# Antibody Contacts on a Nitrospirota Toxin

Target, a toxin from Nitrospirota (the sequence may be one domain of it): MVVNWDNDKNLQLKKERDITFEQVLIAIETGGLLDILDHPSKEGYPDQVVFLVRVNDYVYAVPTVIKKEEFFLKTIYPSRKYTDLYLPGNRRKKYED
Starting antibody Fv, heavy and light variable domains: VH: QVQLVQSGAEVKKPGSSVKVSCKASGGSSDDNVISWVRQAPGQGLEWMGSIDMVFGITNYAQKFQGRVTITADESTSTAYMELSSLRSEDTAVYYCAREEDFSLAHWGQGTLVTVSS VL: DIQMTQSPSSVSASVGDRVTITCRASQGINKGLNWYQQKPGKAPKLLIYAADSLQSGVPSRFSGSGSGTDFTLTISSLQPEDFATYYCQQSKYFPTFGQGTKVEIK

This is the structural model for those sequences.
Amino acid sequence: MVVNWDNDKNLQLKKERDITFEQVLIAIETGGLLDILDHPSKEGYPDQVVFLVRVNDYVYAVPTVIKKEEFFLKTIYPSRKYTDLYLPGNRRKKYED
Amino acid sequence: QVQLVQSGAEVKKPGSSVKVSCKASGGSSDDNVISWVRQAPGQGLEWMGSIDMVFGITNYAQKFQGRVTITADESTSTAYMELSSLRSEDTAVYYCAREEDFSLAHWGQGTLVTVSS
Amino acid sequence: DIQMTQSPSSVSASVGDRVTITCRASQGINKGLNWYQQKPGKAPKLLIYAADSLQSGVPSRFSGSGSGTDFTLTISSLQPEDFATYYCQQSKYFPTFGQGTKVEIK
Repeated sequence: MVVNWDNDKNLQLKKERDITFEQVLIAIETGGLLDILDHPSKEGYPDQVVFLVRVNDYVYAVPTVIKKEEFFLKTIYPSRKYTDLYLPGNRRKKYED
Repeated sequence: QVQLVQSGAEVKKPGSSVKVSCKASGGSSDDNVISWVRQAPGQGLEWMGSIDMVFGITNYAQKFQGRVTITADESTSTAYMELSSLRSEDTAVYYCAREEDFSLAHWGQGTLVTVSS
Repeated sequence: DIQMTQSPSSVSASVGDRVTITCRASQGINKGLNWYQQKPGKAPKLLIYAADSLQSGVPSRFSGSGSGTDFTLTISSLQPEDFATYYCQQSKYFPTFGQGTKVEIK
């Protein structure tokens, strides 16, 4: 099984959002994968899912395309909804800012 | 080239809802996020929320959580923003904008929503 | 949410002046900072992304700088078409805008 991503996208994520696909991969491998959500229209898009991944006490939504031997990570979104759901104590820390 | 065309102006009564559409054309298939940003008369820009039109992932500003619903129809490349329980302070121009490289690079023409009794 | 504070609120300036607008984030945002120009009755226009990258089609008199919490937009020689309101916006988390800086004719 191979995990891939666009390198230019990864550099932009690091530069602008201080998060990388490497961090997501490490989090998945160390027990941070919280859930896998189907595409809203999974009949038309059975190979598209969203990984919910805990990184540094926050939850991220990672849209992913699944091919036969490959997970291709598209991008990394912060998720307020799933952070509140899985990590409710961290909501107070976030909002002190 | 990217174009975003929004539905026309609306006049609403307090307590009602409004649904604004935004049809996107052109652009890269790698840029799927539409954001909604509003601007009250004489005021600044206020992000309301966003949707990834392909994966359906949404986020909402805390202020609008519970009152705003953002949806998309990928087959028609159209995003929708519905704001409920309207108040007079919701009178504003509502913009949709398409994200490129984490910036709002392309904007619709704006939709004026007026809330008055 | 990340608070964005712009300074100044307005600038009165003449054609040819160097104009500097600052933006401060309430927490570190790396280079996740964009600048927009807006003229009355028009949608905002992206000028600078990723703190210091010039958007295609934007004149080179516009430049951005900064990282972390403190950012600057500079117009090196103000032109008549640059009289507008300018907004910063952070993209590290859920987008938030500064309150705007109006650049007007002296």

## The site and the antibody loops

The antibody faced three neighboring parts of the toxin. One was a helix running from Lys9 to Arg17, rich in charged side chains and followed by Asp18. The second was a strand surface that included Gln48, Val50, Tyr58, Tyr60, Ala61 and Pro63, with His39 and Pro40 in a loop nearby. The third was the stretch from Lys74 to Arg80, which contains Tyr77 and Pro78.

Antibody residues carry the prefix H: or L: and are numbered sequentially along each chain; residues without a prefix belong to the toxin. Both the structures and the binding outcomes were computed, with each mutant judged from a modelled complex and the score of its interface, and nothing was measured.

## CDR-H2 and the tip of CDR-H3

The first mutant combined two CDR-H2 substitutions, H:Asp52 to Asn and H:Gly56 to Leu. It was far inferior by the score, and the starting design stayed the running best. H:Asp52 had hydrogen-bonded to Tyr77 and packed against it, and Asn kept both contacts. Leu56 gained packing on Pro40, where Gly had made only slight contact, but H:Ile57 lost its packing on Tyr77. These shifts do not account for so large a drop, and the pair leaves the responsible substitution unknown.

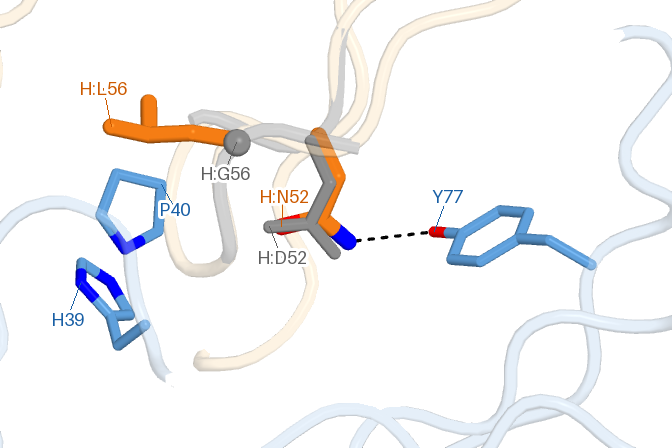
Close-up of H:Asp52 to Asn and H:Gly56 to Leu, with the old side chains in gray, the new ones in orange and the toxin's His39, Pro40 and Tyr77 in blue. Here and below, any dashes link polar atoms that lie close in one sampled model; some don't hold up in repeat predictions, and the text doesn't count them.

The next mutant joined H:Phe55 to Tyr with H:Gly56 to Val, also in CDR-H2. The score favored it, and both substitutions were carried forward. Tyr55 kept the packing on Gln48, Val50 and Pro63 but gave up His39, while Val56 packed on Pro40. The added nonpolar contact at Pro40 may have helped. The gain came despite the loss of a salt bridge between H:Glu99 and Arg17.

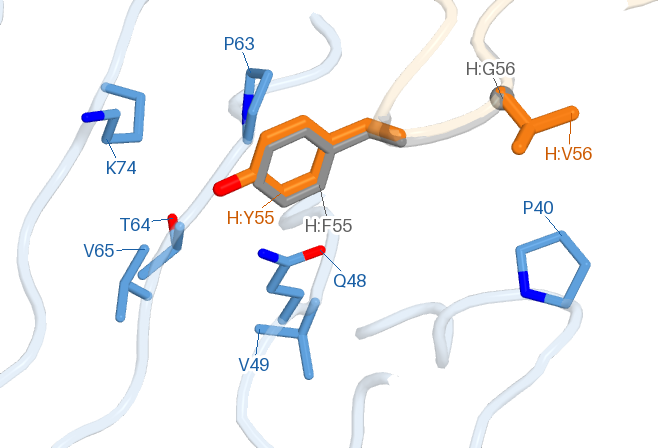
Close-up of H:Phe55 to Tyr and H:Gly56 to Val beside the toxin's Pro40, Gln48, Val50 and Pro63.

A further mutant returned H:Tyr55 to Phe and changed H:Asp101 to Asn in CDR-H3. It brought another predicted gain and became the running best, with Val56 retained. Phe55 now packed on Thr64 and Lys74 as well as Gln48, Val50 and Pro63. Asn101 hydrogen-bonded to Gln12, which Asp101 had only packed against, and the H:Glu99 salt bridge with Arg17 returned. Wider packing and a new polar contact both fit the result, but their shares cannot be separated.

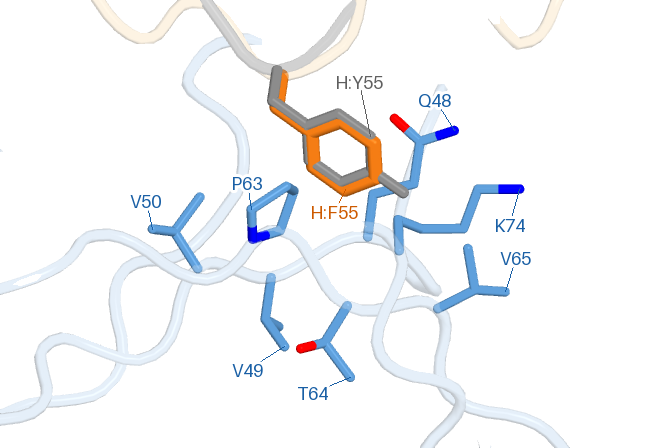
Close-up of H:Tyr55 to Phe beside the toxin's Gln48, Val50, Pro63, Thr64 and Lys74.

## Light-chain loops beside the helix and Pro78

The substitutions L:Asn30 to Asp, in CDR-L1, and L:Phe94 to Val, in CDR-L3, were tested together. The calculation strongly disfavored the mutant, so neither was kept. Asn30 had hydrogen-bonded to the backbone of Lys14; Asp lost that bond and placed a negative charge near Asp18. Phe94 had covered Pro78, Ser79 and Arg80, whereas Val held no lasting contact. Charge repulsion and lost packing are both plausible causes, and the pair does not rank them.

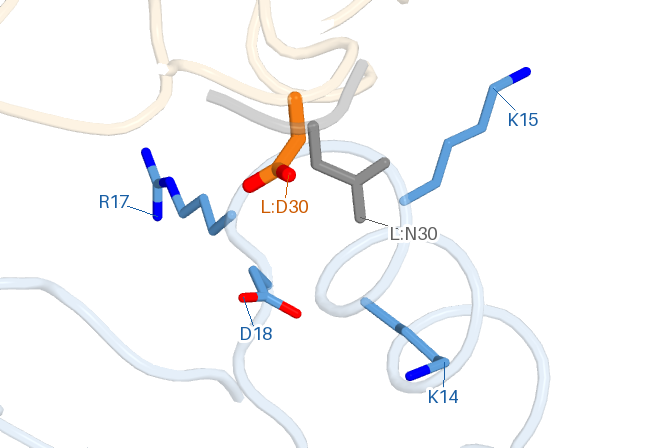
Close-up of L:Asn30 to Asp beside the toxin's Lys14, Lys15, Arg17 and Asp18.

Another mutant carried L:Tyr49 to Asn, in the framework, and L:Tyr93 to Pro, in CDR-L3. It was computed to be unfavorable, and the running best stood. Residue 49 had little contact with the toxin before or after. At 93, packing moved from Tyr58 to Pro78 as an aromatic ring gave way to the smaller Pro. That loss may have contributed, although L:Ser91 also lost its backbone hydrogen bond to Arg17.

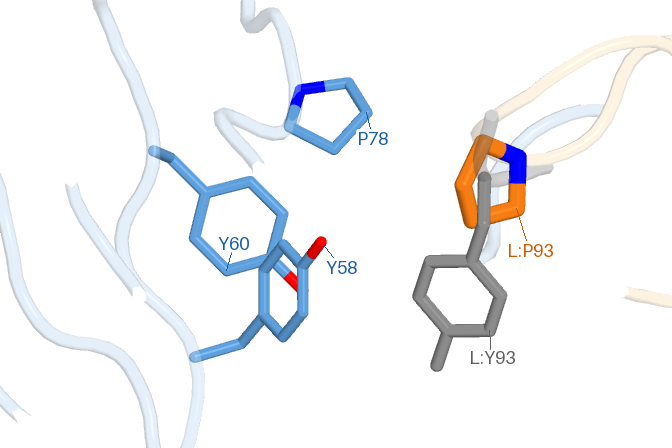
Close-up of L:Tyr93 to Pro beside the toxin's Tyr58, Tyr60 and Pro78.

L:Asp52 to Glu, in CDR-L2, was then paired with L:Ser91 to Tyr, in CDR-L3. The predicted effect was negative, and both were dropped. Asp52 had formed a salt bridge with Lys15 that the longer Glu did not keep. Tyr91 preserved the backbone hydrogen bond to Arg17 but added no listed packing. The H:Glu99 salt bridge with Arg17 disappeared too. Weaker charge pairing is a possible reason, but the pair isolates no cause.

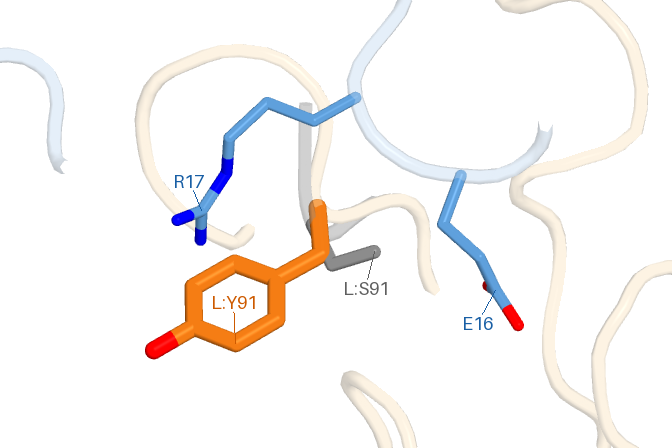
Close-up of L:Ser91 to Tyr beside the toxin's Glu16 and Arg17.

## Two chains on the Lys9 to Arg17 helix

One mutant changed both chains, with H:Phe102 to Tyr in CDR-H3 and L:Lys31 to Asn in CDR-L1. This was a large predicted loss, and the running best was unchanged. Phe102 had packed on Gln12, Leu13, Glu16 and Arg17, while Lys31 had packed on Lys15 and shared a backbone-to-backbone hydrogen bond with it. The model could place neither new residue reliably. The hydroxyl that Tyr adds may suit this packed spot poorly, but the mutant alone could not separate the two sites.

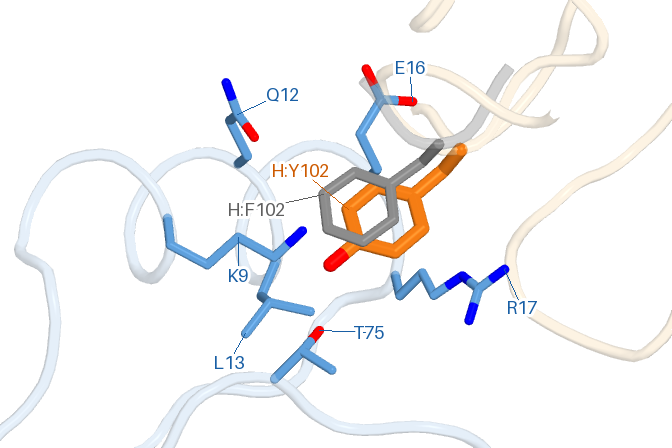
Close-up of H:Phe102 to Tyr beside the toxin's Gln12, Leu13, Glu16 and Arg17.

L:Lys31 to Ser was tested alone. The score barely moved, and Lys stayed. Ser31 kept both the packing on Lys15 and the backbone-to-backbone hydrogen bond. That bond does not depend on the side chain, which may explain the tolerance.

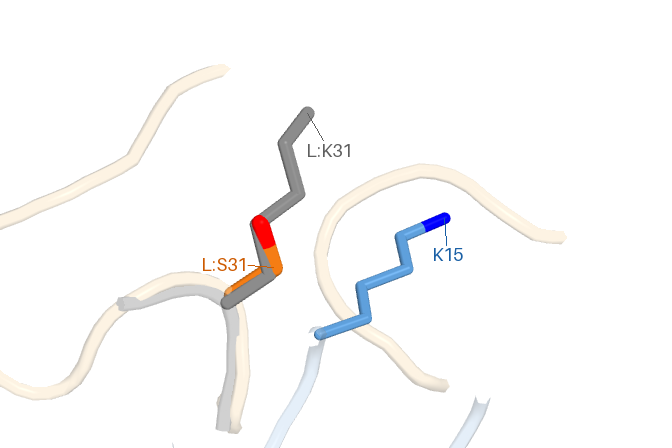
Close-up of L:Lys31 to Ser beside the toxin's Lys15.

## CDR-H2 over the strands and Tyr77

Two adjacent substitutions, H:Val54 to Tyr and H:Phe55 to Thr, made up the following mutant. It was far inferior by the score, and neither was kept. Tyr54 held the backbone hydrogen bond to His39 and added packing there. Thr55 kept Val50 and Pro63 and hydrogen-bonded to Tyr77, but lost Gln48, Thr64 and Lys74. Replacing a large aromatic ring with a small polar side chain probably cost packing, though the change at 54 clouds the comparison.

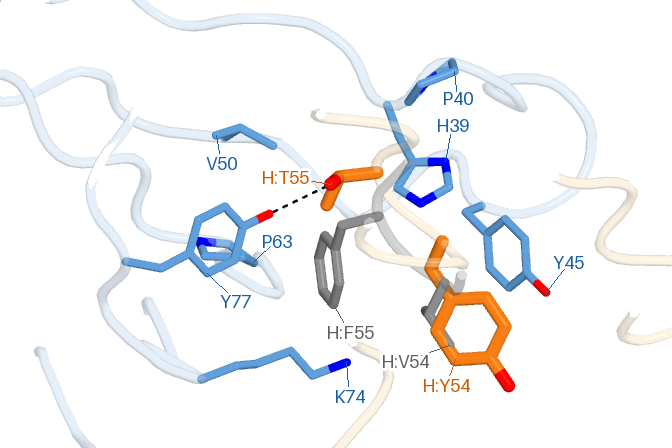
Close-up of H:Val54 to Tyr and H:Phe55 to Thr beside the toxin's His39, Val50, Pro63, Lys74 and Tyr77.

H:Asp52 to Val came as a single substitution. The calculation disfavored it, and Asp was retained. Val52 still packed on Tyr77 but could not hydrogen-bond to it through its side chain, and H:Ile57 lost its own packing on Tyr77. The missing polar contact is a likely reason for the loss.

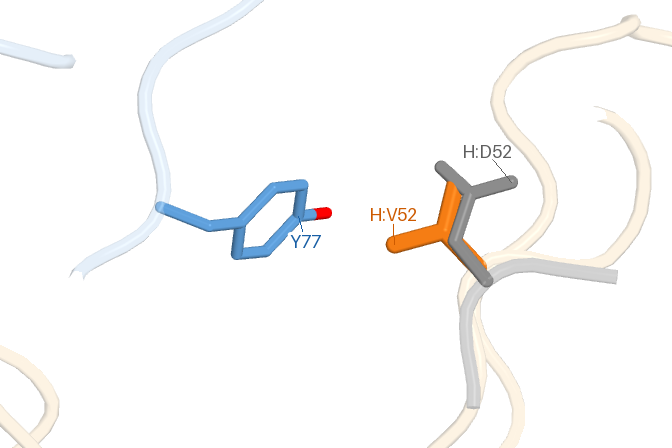
Close-up of H:Asp52 to Val beside the toxin's Tyr77.

## CDR-H3 and CDR-L3

H:Glu99 to Arg and L:Phe94 to Pro were combined next. The mutant was computed to be highly unfavorable, and the running best stayed in place. Glu99 had paired with Arg17, and Phe94 had packed on Pro78, Ser79 and Arg80. Neither replacement settled into a dependable modelled position. Arg99 would bring positive charge toward Arg17, a reasonable suspect, but the Phe94 change is equally untested on its own.

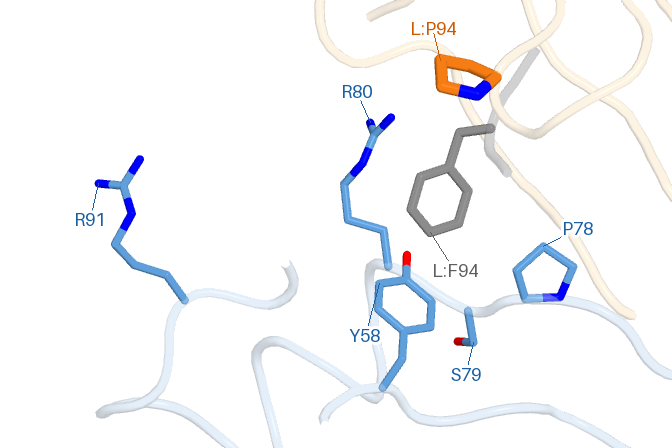
Close-up of L:Phe94 to Pro beside the toxin's Tyr58, Pro78, Ser79 and Arg80.

L:Tyr93 to Trp was made alone. It was superior by the score and became part of the running best. Tyr93 had packed on Tyr58; Trp93 reached Tyr58, Tyr60 and Pro78. Its larger aromatic surface probably suits this patch. The gain held even though the salt bridges from L:Asp52 to Lys15 and from L:Lys92 to Asp18 were lost.

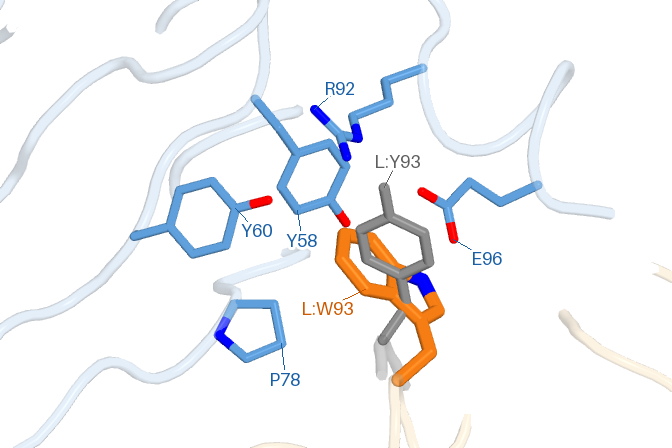
Close-up of L:Tyr93 to Trp beside the toxin's Tyr58, Tyr60 and Pro78.

## CDR-H2 and CDR-L1 at the edges

With Trp93 in place, H:Val54 to Leu was tried by itself. The predicted effect was neutral, and Val remained. Leu54 kept the backbone hydrogen bond to His39 and added packing on Tyr45 and Gln48. Why this extra contact brought no gain is not clear from the model.

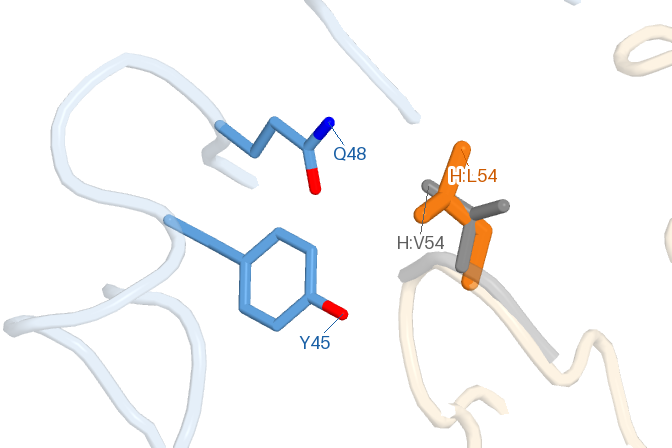
Close-up of H:Val54 to Leu beside the toxin's Tyr45 and Gln48.

L:Lys31 to Asn now stood alone. It was scored as level with the running best, and Lys was kept. Asn31 retained the packing and the backbone-to-backbone hydrogen bond with Lys15. Its neutrality here, though in a later background, suggests that H:Phe102 to Tyr caused most of the earlier pair's loss.

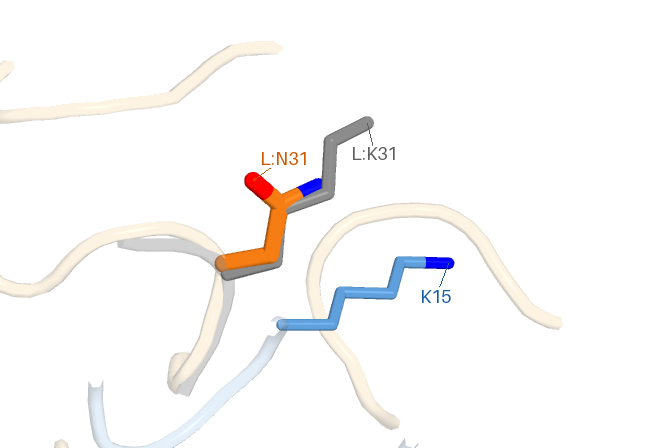
Close-up of L:Lys31 to Asn beside the toxin's Lys15.

The next mutant paired H:Asp30 to Ala, in CDR-H1, with L:Lys31 to Trp. Neither a gain nor a loss was predicted, and neither substitution was adopted. Ala30 gave up a salt bridge with Lys74, while Trp31 kept both contacts with Lys15. The salt bridge may matter little, or the two changes may have offset each other.

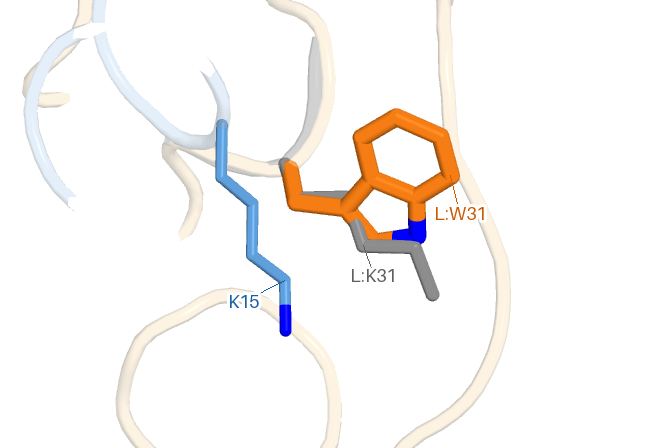
Close-up of L:Lys31 to Trp beside the toxin's Lys15.

L:Asn30 to Trp followed as a single substitution. It was inferior by the score, and Asn stayed. Trp30 kept its packing on Asp18 and hydrogen-bonded to it, but lost the bond to the backbone of Lys14. A bulky, mostly nonpolar side chain may be a poor replacement for a small polar one here, even though L:Asp52 regained its salt bridge with Lys15.

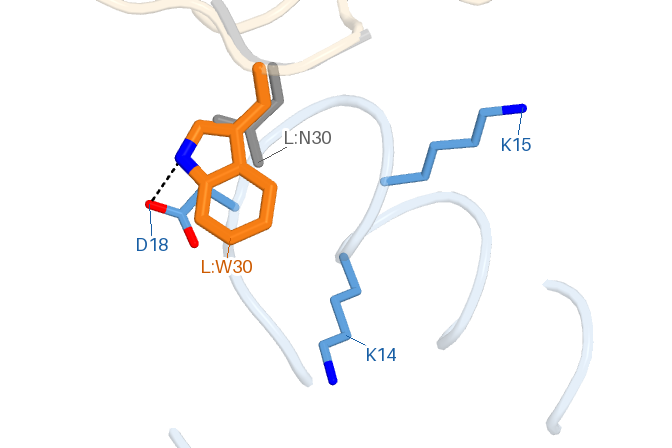
Close-up of L:Asn30 to Trp beside the toxin's Lys14, Lys15 and Asp18.

L:Gly32 to Lys put a long charged side chain in the same loop. It was a large predicted loss, and Gly was retained. Lys32 packed on Glu16, its opposite in charge, yet L:Asn30 lost its contacts with Lys14 and Asp18, and L:Lys31 lost its backbone-to-backbone bond with Lys15. The added bulk probably disturbed the neighboring contacts.

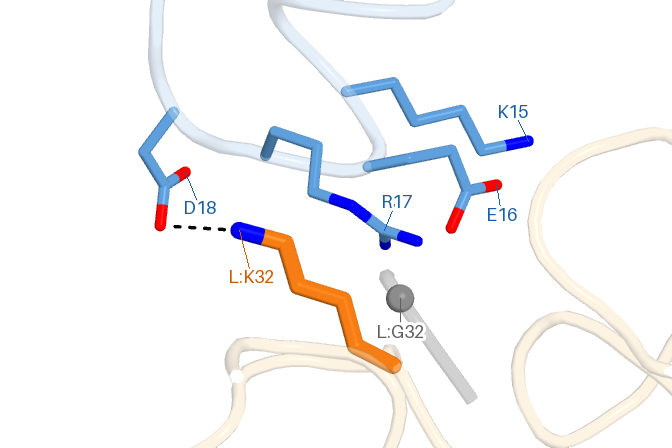
Close-up of L:Gly32 to Lys beside the toxin's Lys15, Glu16, Arg17 and Asp18.

H:Phe55 to Lys was tested with L:Phe94 to Trp. The calculation strongly disfavored this mutant, and both Phe residues stayed. Lys55 hydrogen-bonded to Gln48 and packed on His39, Val50 and Pro63, but lost Thr64 and Lys74. Trp94 kept all of Phe94's contacts. A charged chain probably fits the largely nonpolar patch under residue 55 less well than an aromatic ring, though the pairing leaves some doubt.

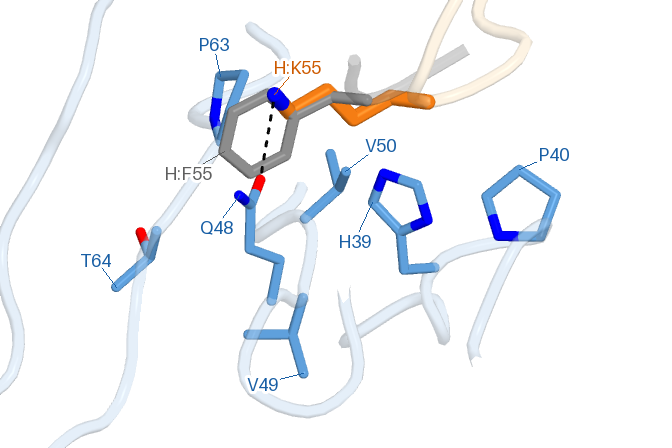
Close-up of H:Phe55 to Lys beside the toxin's His39, Gln48, Val50, Pro63 and Thr64.

## The final design

The overall best was the mutant that introduced L:Trp93. It differs from the starting antibody at H:Val56, H:Asn101 and L:Trp93, and was far superior to it by the score.

Final antibody Fv, heavy and light variable domains: VH: QVQLVQSGAEVKKPGSSVKVSCKASGGSSDDNVISWVRQAPGQGLEWMGSIDMVFVITNYAQKFQGRVTITADESTSTAYMELSSLRSEDTAVYYCAREENFSLAHWGQGTLVTVSS VL: DIQMTQSPSSVSASVGDRVTITCRASQGINKGLNWYQQKPGKAPKLLIYAADSLQSGVPSRFSGSGSGTDFTLTISSLQPEDFATYYCQQSKWFPTFGQGTKVEIK

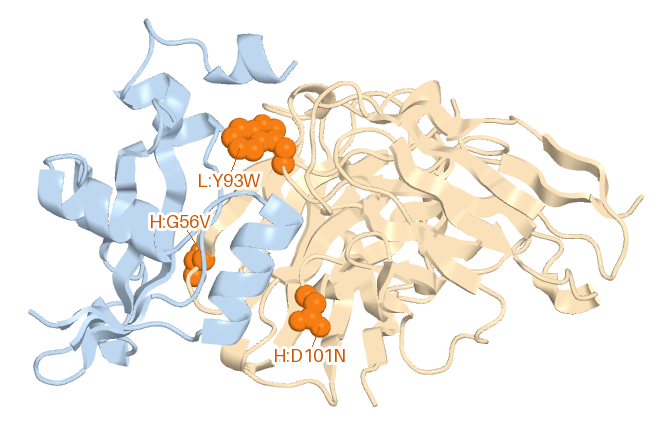
The whole final complex, with the toxin in pale blue, the antibody in pale orange and the side chains that differ from the start as orange spheres.

## What this target wants from a binder

The predictions favor a broad aromatic side chain at H:55, over Val50 and Pro63. Phe is the present choice; Thr and Lys appeared only in pairs that lost heavily. Beside it, Asp at H:52 is favored for its hydrogen bond to Tyr77, since Val alone was worse. Val at H:56 belongs to the best design, but its own effect was never isolated.

On the helix, Phe at H:102 appears preferable to Tyr, and Asn at H:101 offers a polar contact with Gln12. In CDR-L1, the predictions favor a small polar Asn at L:30 and Gly at L:32, while L:31 accepts varied side chains because its backbone contact persists.

At L:93, a large aromatic side chain is favored against Tyr58, Tyr60 and Pro78. Phe at L:94 is the cautious choice, as every alternative was tested only alongside another substitution. The predictions advise against bulk at L:30 or L:32 and against losing the polar group at H:52. They also give reason for caution about negative charge near Asp18 and positive charge near Arg17, though both were seen only in pairs. Extra contacts or salt bridges alone did not reliably bring a better score.